# A nanobody against 5-carboxymethyl-2-hydroxymuconate Delta-isomerase

The target is 5-carboxymethyl-2-hydroxymuconate Delta-isomerase from Shimia.

Target sequence: MPHLILEHSSELSESHDITALMDAVFDLASAHPVFAAAPAAVKVRSIACTNVRSGLTPETFAHLTVKMLSGRSTEAKAGLAEDLLRLLHTHLTGVGSLSVEPVDMEREVYRKRAL

Starting nanobody, the first parent sequence: QVQLVESGGGLVQAGGSLRLSCAASGNIFRENDIGWYRQTPGSQRELVATIDGKDIDTAGNTNYVDSVKGRFTISGDNAKNTVYLQMSSLKPEDTAVYYCNLRLKLPFLKKKIDYWGQGTQVTVSS

This is the structural model for those sequences.
Amino acid sequence: MPHLILEHSSELSESHDITALMDAVFDLASAHPVFAAAPAAVKVRSIACTNVRSGLTPETFAHLTVKMLSGRSTEAKAGLAEDLLRLLHTHLTGVGSLSVEPVDMEREVYRKRAL
Amino acid sequence: QVQLVESGGGLVQAGGSLRLSCAASGNIFRENDIGWYRQTPGSQRELVATIDGKDIDTAGNTNYVDSVKGRFTISGDNAKNTVYLQMSSLKPEDTAVYYCNLRLKLPFLKKKIDYWGQGTQVTVSS
Repeated sequence: MPHLILEHSSELSESHDITALMDAVFDLASAHPVFAAAPAAVKVRSIACTNVRSGLTPETFAHLTVKMLSGRSTEAKAGLAEDLLRLLHTHLTGVGSLSVEPVDMEREVYRKRAL
Repeated sequence: QVQLVESGGGLVQAGGSLRLSCAASGNIFRENDIGWYRQTPGSQRELVATIDGKDIDTAGNTNYVDSVKGRFTISGDNAKNTVYLQMSSLKPEDTAVYYCNLRLKLPFLKKKIDYWGQGTQVTVSS
């Protein structure tokens, strides 16, 4: 059950349309073959970070963590990450650092309830 | 947000020239395909010209619909986040609203996402 979590420097809330980006991330992830078994389970959210330091100029960043149940190949995770990075790049012009991190969740310990 | 703003349209006599501009909200062309489309009332948008964003400064990898070949030229200036359509030898049939398009390719999903400007009117009088 994938969680897509965008952490970003807080300036981006004013300089970019984060809502439009989250909608696009949701649409991309929901359609992506990596999540074909349960496309309706995709969840996206953003977190604006106010206390940021970076060695890059500009210091702004966005980092998308994609938490998913274990079992996908390295190739599948890398392909998803490349597509998401292209989407971030197109929406977040001028941001100093963009990154996407697929992360496996341990299948046997994950618990969920949905109505 | 992705913004594309067209300008340079207007009224021109047949045989005349216009240059359309499309300004982007940021440096987003290099990773994407860029194009010009046009539309008349009651019809679907028609492709006019495309350029691969990697080639925007060199005008390589361009494509044109047959009806504009030799008359229209797509080009750009990546430093200005701007793509151009130079239109020459204009005909009344070229009258339309012209739209700038940015096409984001997603190679692993094998889909494309289109972003559009609001359009600029070109009217060619006989």

Every structure here is a computed model, and whether a mutation strengthens, weakens or preserves binding was likewise judged by computation, not measured; whether any of these designs really binds is unknown. Residues are numbered sequentially along each chain as shown.

## CDR1 and the first half of the CDR3 contact

Trial 1 combines Gly26→Thr in CDR1 with Phe108→Arg in CDR3. The predicted effect of Gly26→Thr/Phe108→Arg on binding is strongly negative, so the parent sequence stays as it is. In the parent, binder Phe108 lies against target Gly79, Glu82 and Asp83, and its backbone hydrogen-bonds to Asp83. Gly26 only grazes Thr93. With both mutations the model can't place the binder reliably. Arginine might have been expected to suit the acidic Glu82 and Asp83, but it also gives up a large nonpolar side chain, which may be the greater loss.

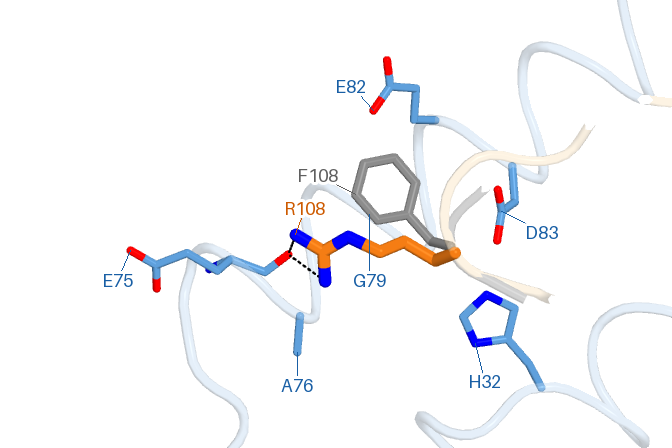
Binder mutation Phe108→Arg, with the old side chain in gray and the new one in orange, beside target residues His32, Glu75, Ala76, Gly79, Glu82 and Asp83 in blue. Each close-up shows one of several predicted models, with close polar atoms joined by dashes; only those that persist from model to model count as bonds in the text.

Trial 2 makes two conservative changes, Arg30→Lys in CDR1 and Ile113→Leu in CDR3. What Arg30→Lys/Ile113→Leu produces, where the target is concerned, is tighter predicted binding, and the variant becomes the parent sequence. The contacts hardly explain it. Residue 30 has no steady partner on the target before or after, and residue 113 makes only a marginal contact with target Leu87 in both forms. The one visible gain is elsewhere, where the backbone of binder Asn27 now hydrogen-bonds to His89.

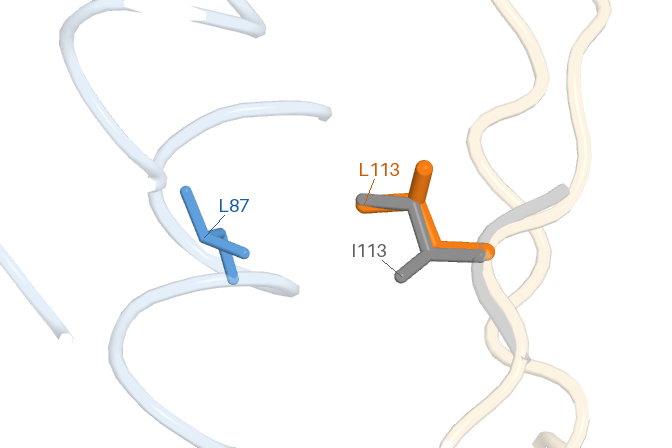
Binder mutation Ile113→Leu beside target residue Leu87.

Trial 3 joins Glu31→Tyr in CDR1 to Leu106→Asn in CDR3. By the model's reckoning, the Glu31→Tyr/Leu106→Asn variant is a far weaker binder than the parent sequence, which is kept. Binder Leu106 had been resting against target Leu28 and Asp83, while Glu31 only brushed Arg86. No dependable arrangement survives the double change. Asparagine is polar where leucine met Leu28, a plausible cost, though the trial doesn't separate it from the tyrosine at 31.

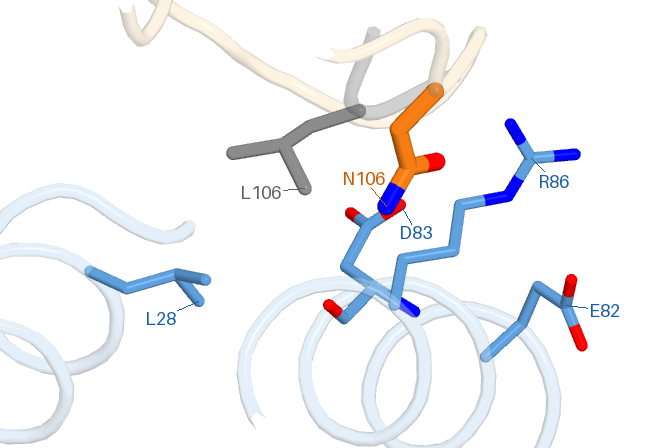
Binder mutation Leu106→Asn, laid onto the earlier design's pose, near target residues Leu28, Glu82, Asp83 and Arg86.

Trial 4 puts tryptophan at two positions, Ile28→Trp in CDR1 and Leu104→Trp in CDR3. The Ile28→Trp/Leu104→Trp variant's affinity for the target is estimated to be far lower than that of the parent sequence, so neither mutation is carried forward. In the parent, binder Ile28 sits on target Thr90, and Leu104 covers Arg86 and Leu87. The model loses confidence in the complex when both become tryptophan. Both new side chains are much bulkier, and crowding is a likely reason, but which one matters more is unknown.

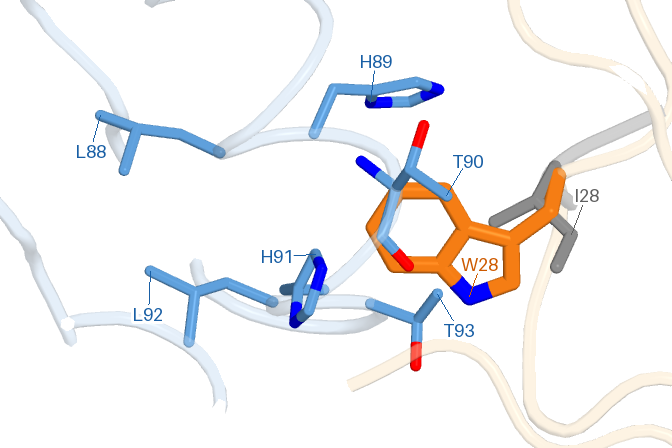
Binder mutation Ile28→Trp, laid onto the earlier design's pose, near target residues Leu88, His89, Thr90, His91, Leu92 and Thr93.

## Positions 107 to 109 of CDR3

Trial 5 changes two neighbors, Phe108→Leu and Leu109→Phe, in effect swapping their side chains. Predicted binding of the target by this binder improves after Phe108→Leu/Leu109→Phe, and the variant becomes the parent sequence. Binder Leu108 keeps its contact with target Gly79 and adds His32. Phe109 holds on to His32 and reaches Leu28 and Ala31 as well. Both backbones still hydrogen-bond to Asp83. The larger aromatic side chain at 109 probably covers more of the nonpolar surface, but the two mutations were made together and share the credit.

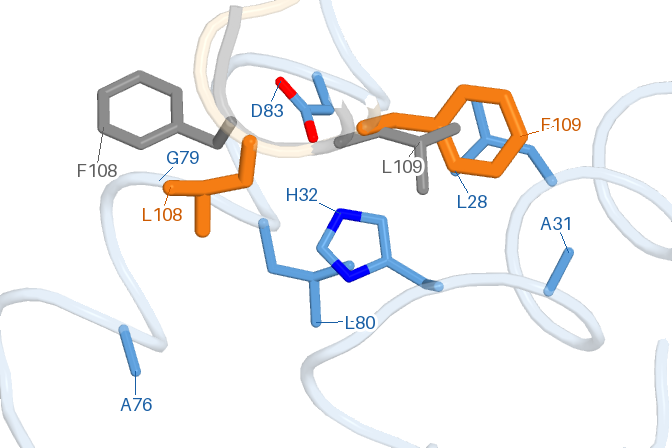
Binder mutations Phe108→Leu and Leu109→Phe beside target residues Leu28, Ala31, His32, Ala76, Gly79, Leu80 and Asp83.

Trial 6 tests Glu31→Asp in CDR1 with Phe109→Tyr in CDR3. The predicted effect of Glu31→Asp/Phe109→Tyr on binding is neutral, and the parent sequence is retained. Binder Tyr109 keeps every contact Phe109 had, with target Leu28, Ala31 and His32, plus the backbone hydrogen bond to Asp83. At 31, the shorter aspartate gives up glutamate's salt bridge with Arg86 for a glancing contact. The loss at 31 doesn't register in the overall prediction.

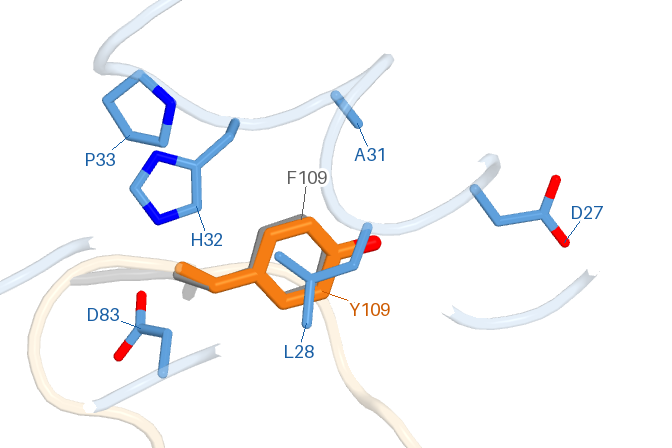
Binder mutation Phe109→Tyr beside target residues Asp27, Leu28, Ala31, His32, Pro33 and Asp83.

Trial 7 repeats Glu31→Asp and Phe109→Tyr and adds Ile56→Leu in CDR2 and Pro107→Arg in CDR3. What Glu31→Asp/Ile56→Leu/Pro107→Arg/Phe109→Tyr produces, where the target is concerned, is tighter predicted binding, and all four mutations enter the parent sequence. Binder Arg107 forms a salt bridge with target Glu82, lies against Gly79, and adds a backbone hydrogen bond to Asp83. The backbone of Asp31 and the neighboring Asn32 both now hydrogen-bond to Arg86. Since the first pair was neutral without the others, the gain probably comes with the added pair. Residue 56 has no steady target contact, so opposite charges at 107 and Glu82 are the likelier source.

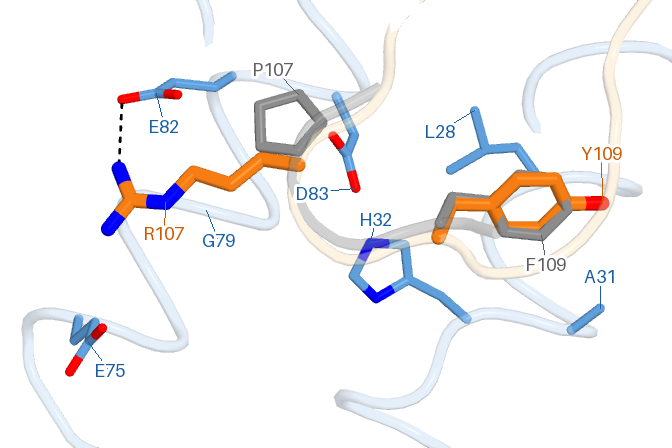
Binder mutations Phe109→Tyr and Pro107→Arg beside target residues Leu28, Ala31, His32, Glu75, Gly79, Glu82 and Asp83.

Trial 8 places asparagine at two positions, Ile28→Asn in CDR1 and Leu108→Asn in CDR3. By the model's reckoning, the Ile28→Asn/Leu108→Asn variant is a far weaker binder than the parent sequence, which stands. Binder Leu108 had been nestled against target His32, Ala76 and Gly79, and Ile28 against Thr90. The model finds no trustworthy pose for the variant. Both changes replace nonpolar side chains with polar ones, which probably suits these contacts poorly.

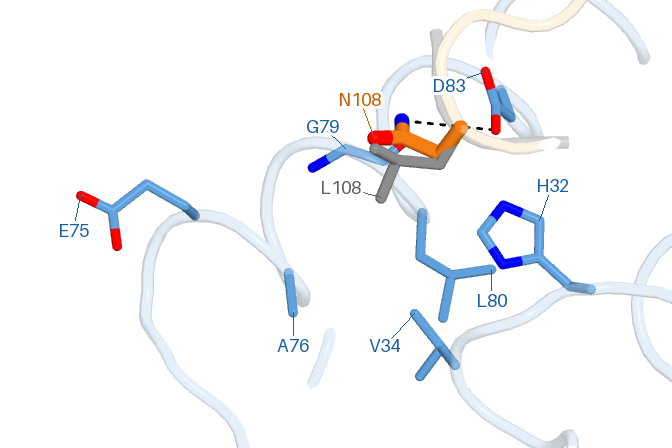
Binder mutation Leu108→Asn beside target residues His32, Val34, Glu75, Ala76, Gly79, Leu80 and Asp83.

## The two ends of the interface together

Trial 9 carries four mutations: Asn27→Leu in CDR1, and Leu102→Tyr, Tyr109→Lys and Tyr115→Val in CDR3. The affinity of Asn27→Leu/Leu102→Tyr/Tyr109→Lys/Tyr115→Val for the target is estimated to be far lower than that of the parent sequence, so none is kept. Binder Tyr109 had covered target Leu28, Ala31 and His32, while Tyr115 touched Thr90 and His91 and hydrogen-bonded to His91. No reliable placement remains. Lysine brings charge to a largely nonpolar patch, and valine can't make tyrosine's side-chain hydrogen bond; either could contribute.

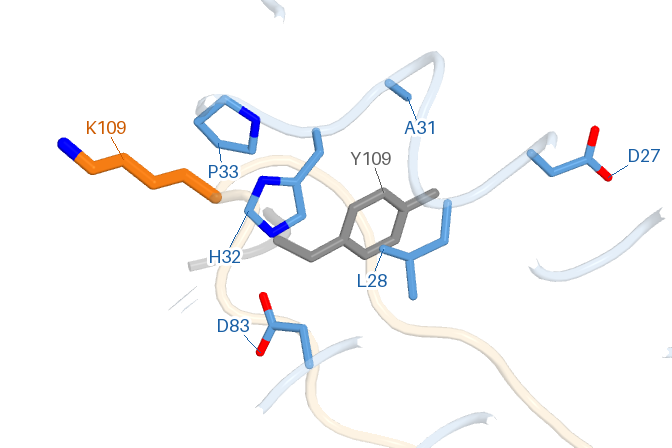
Binder mutation Tyr109→Lys, laid onto the earlier design's pose, near target residues Asp27, Leu28, Ala31, His32, Pro33 and Asp83.

Trial 10 also makes four changes: Asn32→Gly in CDR1, with Leu108→Val, Lys110→Arg and Tyr115→Val in CDR3. Predicted binding of the target by this binder deteriorates sharply after Asn32→Gly/Leu108→Val/Lys110→Arg/Tyr115→Val, and the parent sequence is unchanged. Glycine has no side chain to replace Asn32's hydrogen bond to target Arg86, and valine again removes the polar group of Tyr115. Lys110 had only a faint contact with Pro33. The complex can't be modelled with confidence, and the blame can't be divided among the four.

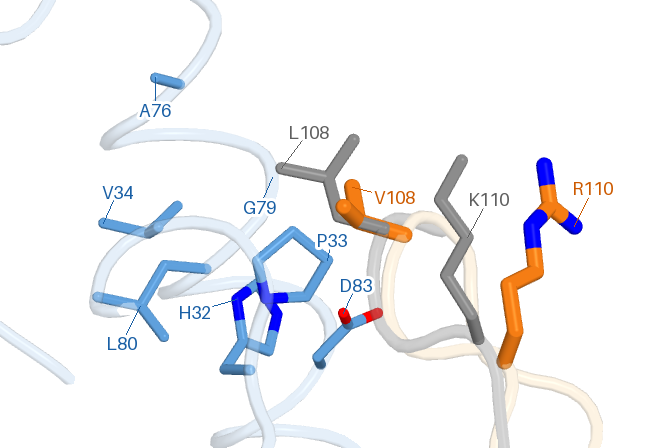
Binder mutations Leu108→Val and Lys110→Arg beside target residues His32, Pro33, Val34, Ala76, Gly79, Leu80 and Asp83.

Trial 11 makes two substitutions in CDR3, Arg107→Lys and Tyr115→His. The predicted effect of Arg107→Lys/Tyr115→His on binding is negative, plainly though not drastically, and the parent sequence holds. Binder Lys107 still touches target Glu82 and keeps its backbone hydrogen bond to Asp83, but the salt bridge and the Gly79 contact are gone. His115 hydrogen-bonds to Thr90 and no longer engages His91. Ile28 also loses Thr90, and Asn32 loses Arg86. Lysine keeps the positive charge, so charge alone doesn't seem to reproduce what arginine does here.

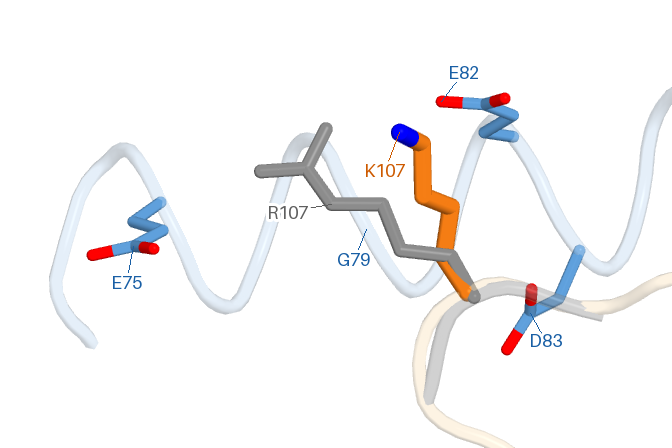
Binder mutation Arg107→Lys beside target residues Glu75, Gly79, Glu82 and Asp83.

## The CDR3 core and its CDR1 neighbors

Trial 12 alters adjacent CDR3 residues, Leu108→Val and Tyr109→Met. What Leu108→Val/Tyr109→Met produces, where the target is concerned, is much weaker predicted binding, so the parent sequence remains. The pose survives and most contacts with it. Binder Val108 keeps target His32 and Gly79 but drops Ala76, in keeping with its smaller size. Met109 retains Leu28, Ala31 and His32 and even gains Pro33, while Lys111 lets go of Ala31. These modest differences don't fully account for so large a drop.

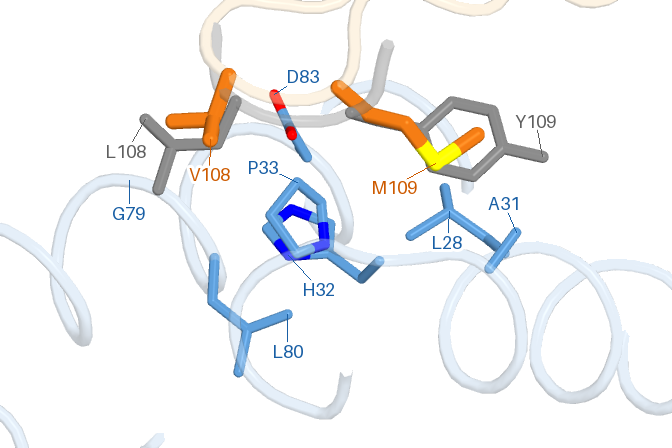
Binder mutations Leu108→Val and Tyr109→Met beside target residues Leu28, Ala31, His32, Pro33, Gly79, Leu80 and Asp83.

Trial 13 pairs Ile28→Thr in CDR1 with Tyr109→Arg in CDR3. By the model's reckoning, the Ile28→Thr/Tyr109→Arg variant is a far weaker binder than the parent sequence, and neither mutation is adopted. The tyrosine had been lying across target Leu28, Ala31 and His32, and the isoleucine on Thr90. Neither contact can be confidently modelled afterwards. A charged arginine probably fits the patch around Leu28 and Ala31 badly, although the smaller, more polar threonine may add to the loss.

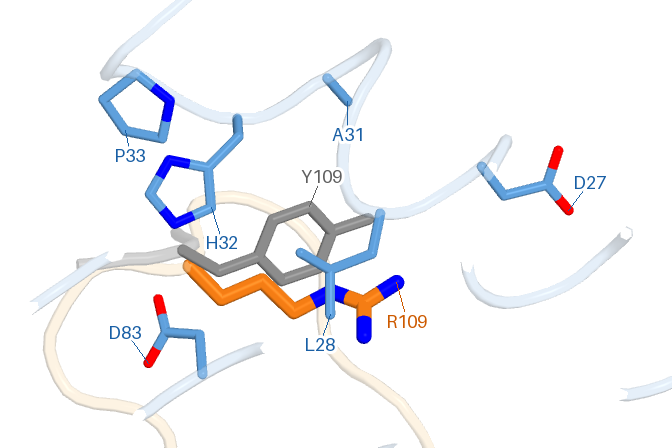
Binder mutation Tyr109→Arg, laid onto the earlier design's pose, near target residues Asp27, Leu28, Ala31, His32, Pro33 and Asp83.

Trial 14 brings together Ile28→Pro in CDR1 and Leu106→Ala in CDR3. The Ile28→Pro/Leu106→Ala variant's affinity for the target is estimated to be far lower than that of the parent sequence, which is retained. Binder Leu106 had been in contact with target Asp83 and Arg86, and Ile28 with Thr90. The predicted complex is no longer dependable. Alanine is too small to fill leucine's place, a likely factor, but the proline can't be excluded.

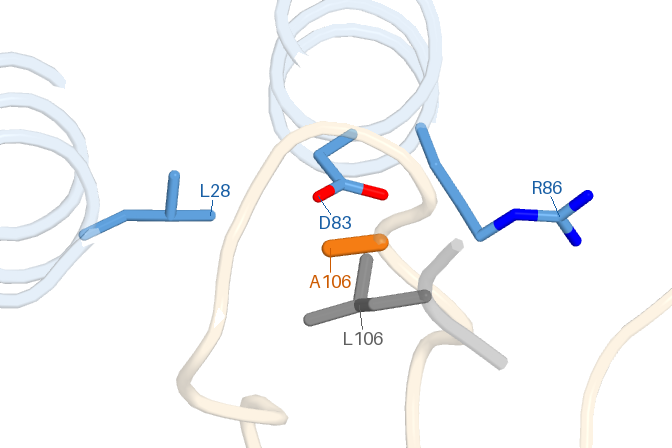
Binder mutation Leu106→Ala, laid onto the earlier design's pose, near target residues Leu28, Asp83 and Arg86.

Trial 15 trims or reshapes four nonpolar or aromatic side chains: Ile28→Val in CDR1, and Leu104→Ile, Tyr109→Ile and Leu113→Ala in CDR3. Predicted binding of the target by this binder deteriorates greatly after Ile28→Val/Leu104→Ile/Tyr109→Ile/Leu113→Ala, so the parent sequence is untouched. Binder Leu104 had spanned target Leu87 and Thr90, and Tyr109 had covered Leu28, Ala31 and His32. The model offers no firm pose for the variant. All four replacements stay nonpolar, so greasiness alone seems insufficient; the lost aromatic ring at 109 is one candidate.

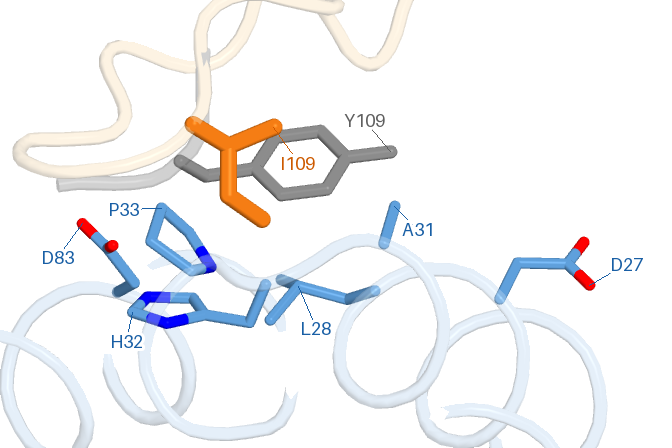
Binder mutation Tyr109→Ile beside target residues Asp27, Leu28, Ala31, His32, Pro33 and Asp83.

Trial 16 changes two adjacent CDR3 residues, Arg107→Ile and Leu108→Val. The predicted effect of Arg107→Ile/Leu108→Val on binding is strongly negative, and the parent sequence is kept. Uncharged Ile107 can't form the salt bridge with target Glu82, though it still touches that residue and its backbone still bonds to Asp83. Val108 trades Ala76 for Pro33. Further off, Asp31 and Asn32 lose their hydrogen bonds to Arg86, and Leu104 leaves Thr90. The missing charge pair probably matters, but the valine may too.

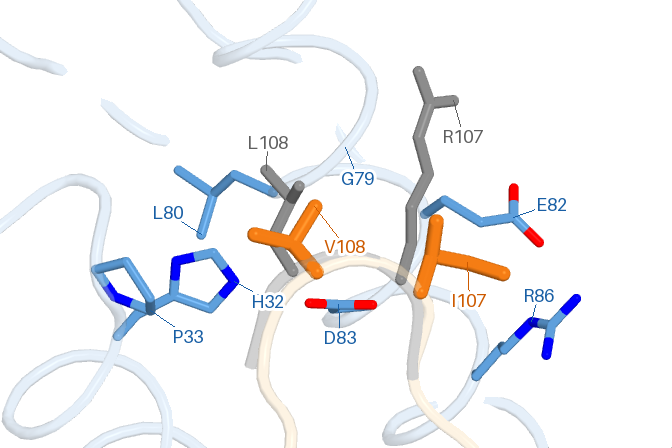
Binder mutations Leu108→Val and Arg107→Ile beside target residues His32, Pro33, Gly79, Leu80, Glu82, Asp83 and Arg86.

Trial 17 has four mutations: Asp31→Glu in CDR1, and Leu108→Lys, Tyr109→His and Tyr115→Leu in CDR3. What Asp31→Glu/Leu108→Lys/Tyr109→His/Tyr115→Leu produces, where the target is concerned, is much weaker predicted binding, and none is carried forward. Binder Leu108 had filled the space by target His32, Ala76 and Gly79, and Tyr115 had bonded to His91. The variant has no well-defined pose. Lysine puts a charge where leucine made nonpolar contact, and leucine at 115 lacks the hydroxyl; both are plausible costs.

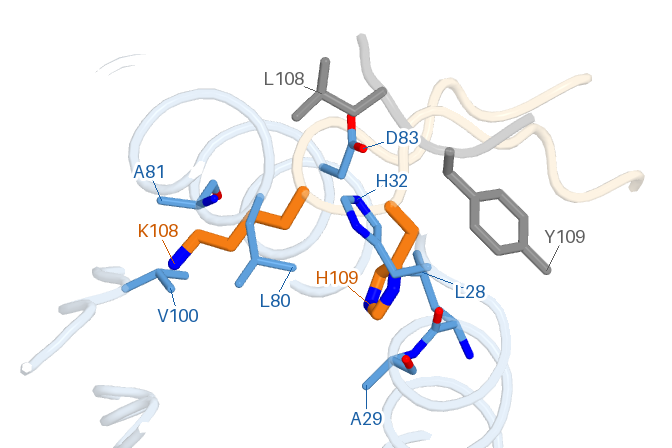
Binder mutations Tyr109→His and Leu108→Lys, laid onto the earlier design's pose, near target residues Leu28, Ala29, His32, Leu80, Ala81, Asp83 and Val100.

Trial 18 combines Asp31→Tyr in CDR1 with Arg107→Ala, Tyr109→Phe and Leu113→His in CDR3. By the model's reckoning, the Asp31→Tyr/Arg107→Ala/Tyr109→Phe/Leu113→His variant is a far weaker binder than the parent sequence, which stands. Binder Tyr31 gains contacts with target Arg86 and His89, and His113 settles on Leu87. Phe109 matches tyrosine's contacts. Ala107, however, keeps only its backbone hydrogen bond to Asp83, losing Gly79 and the Glu82 salt bridge. That loss is the clearest deficit, though not an isolated one.

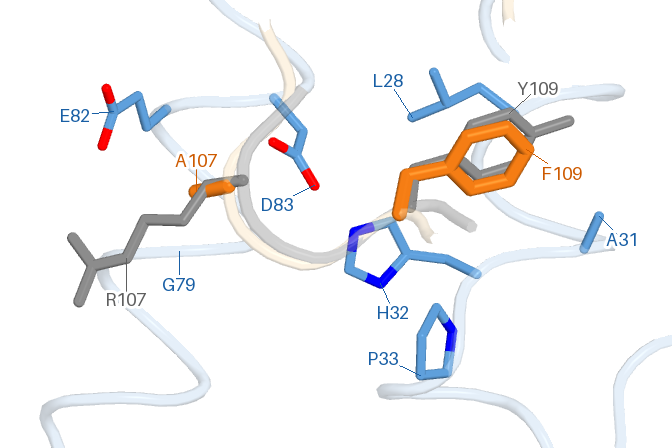
Binder mutations Tyr109→Phe and Arg107→Ala beside target residues Leu28, Ala31, His32, Pro33, Gly79, Glu82 and Asp83.

## The assembled interface

The best design overall is the parent sequence set in trial 7, predicted to bind far better than the starting nanobody, with a confidently modelled interface.

Best design: QVQLVESGGGLVQAGGSLRLSCAASGNIFKDNDIGWYRQTPGSQRELVATIDGKDLDTAGNTNYVDSVKGRFTISGDNAKNTVYLQMSSLKPEDTAVYYCNLRLKLRLYKKKLDYWGQGTQVTVSS

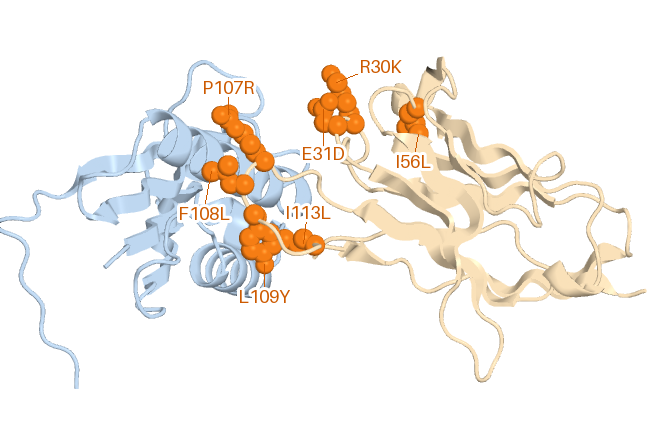
The whole complex, target in pale blue and binder in pale orange, with side chains that differ from the starting nanobody shown as orange spheres.

## What this target wants from a binder

The predictions favor a CDR3 that runs along target residues 28 to 32 and 76 to 87, supported by CDR1 around Arg86 to Thr90.

Position 108 favors leucine. Arginine, asparagine, lysine and valine all appear only in much weaker variants, so the advice is to avoid charge, polarity and a smaller side chain there, with the caution that each came with other mutations. Position 109 favors a large aromatic, tyrosine or phenylalanine, over Leu28, Ala31 and His32. Lysine, arginine, histidine, methionine and isoleucine all accompany large predicted losses.

Position 107 favors arginine, facing Glu82. Lysine, isoleucine and alanine there all accompany losses, the lysine variant's being the smallest. At 104 and 106, leucine is the safest choice: tryptophan or isoleucine at 104, and asparagine or alanine at 106, appear only in much weaker variants.

Tyrosine at 115, which meets Thr90 and His91, is worth keeping, since valine, leucine and histidine each came with a loss. In CDR1, isoleucine at 28 is best left alone: five different replacements all coincide with large losses, though never in isolation. Asn32, bonded to Arg86, also merits keeping. Position 31 is less settled. Aspartate and glutamate both occur in good designs, while tyrosine occurs only in poor ones.

Above all, the predictions favor small, compatible adjustments around this CDR3 core, and they leave open how much each partner in a combined change contributes.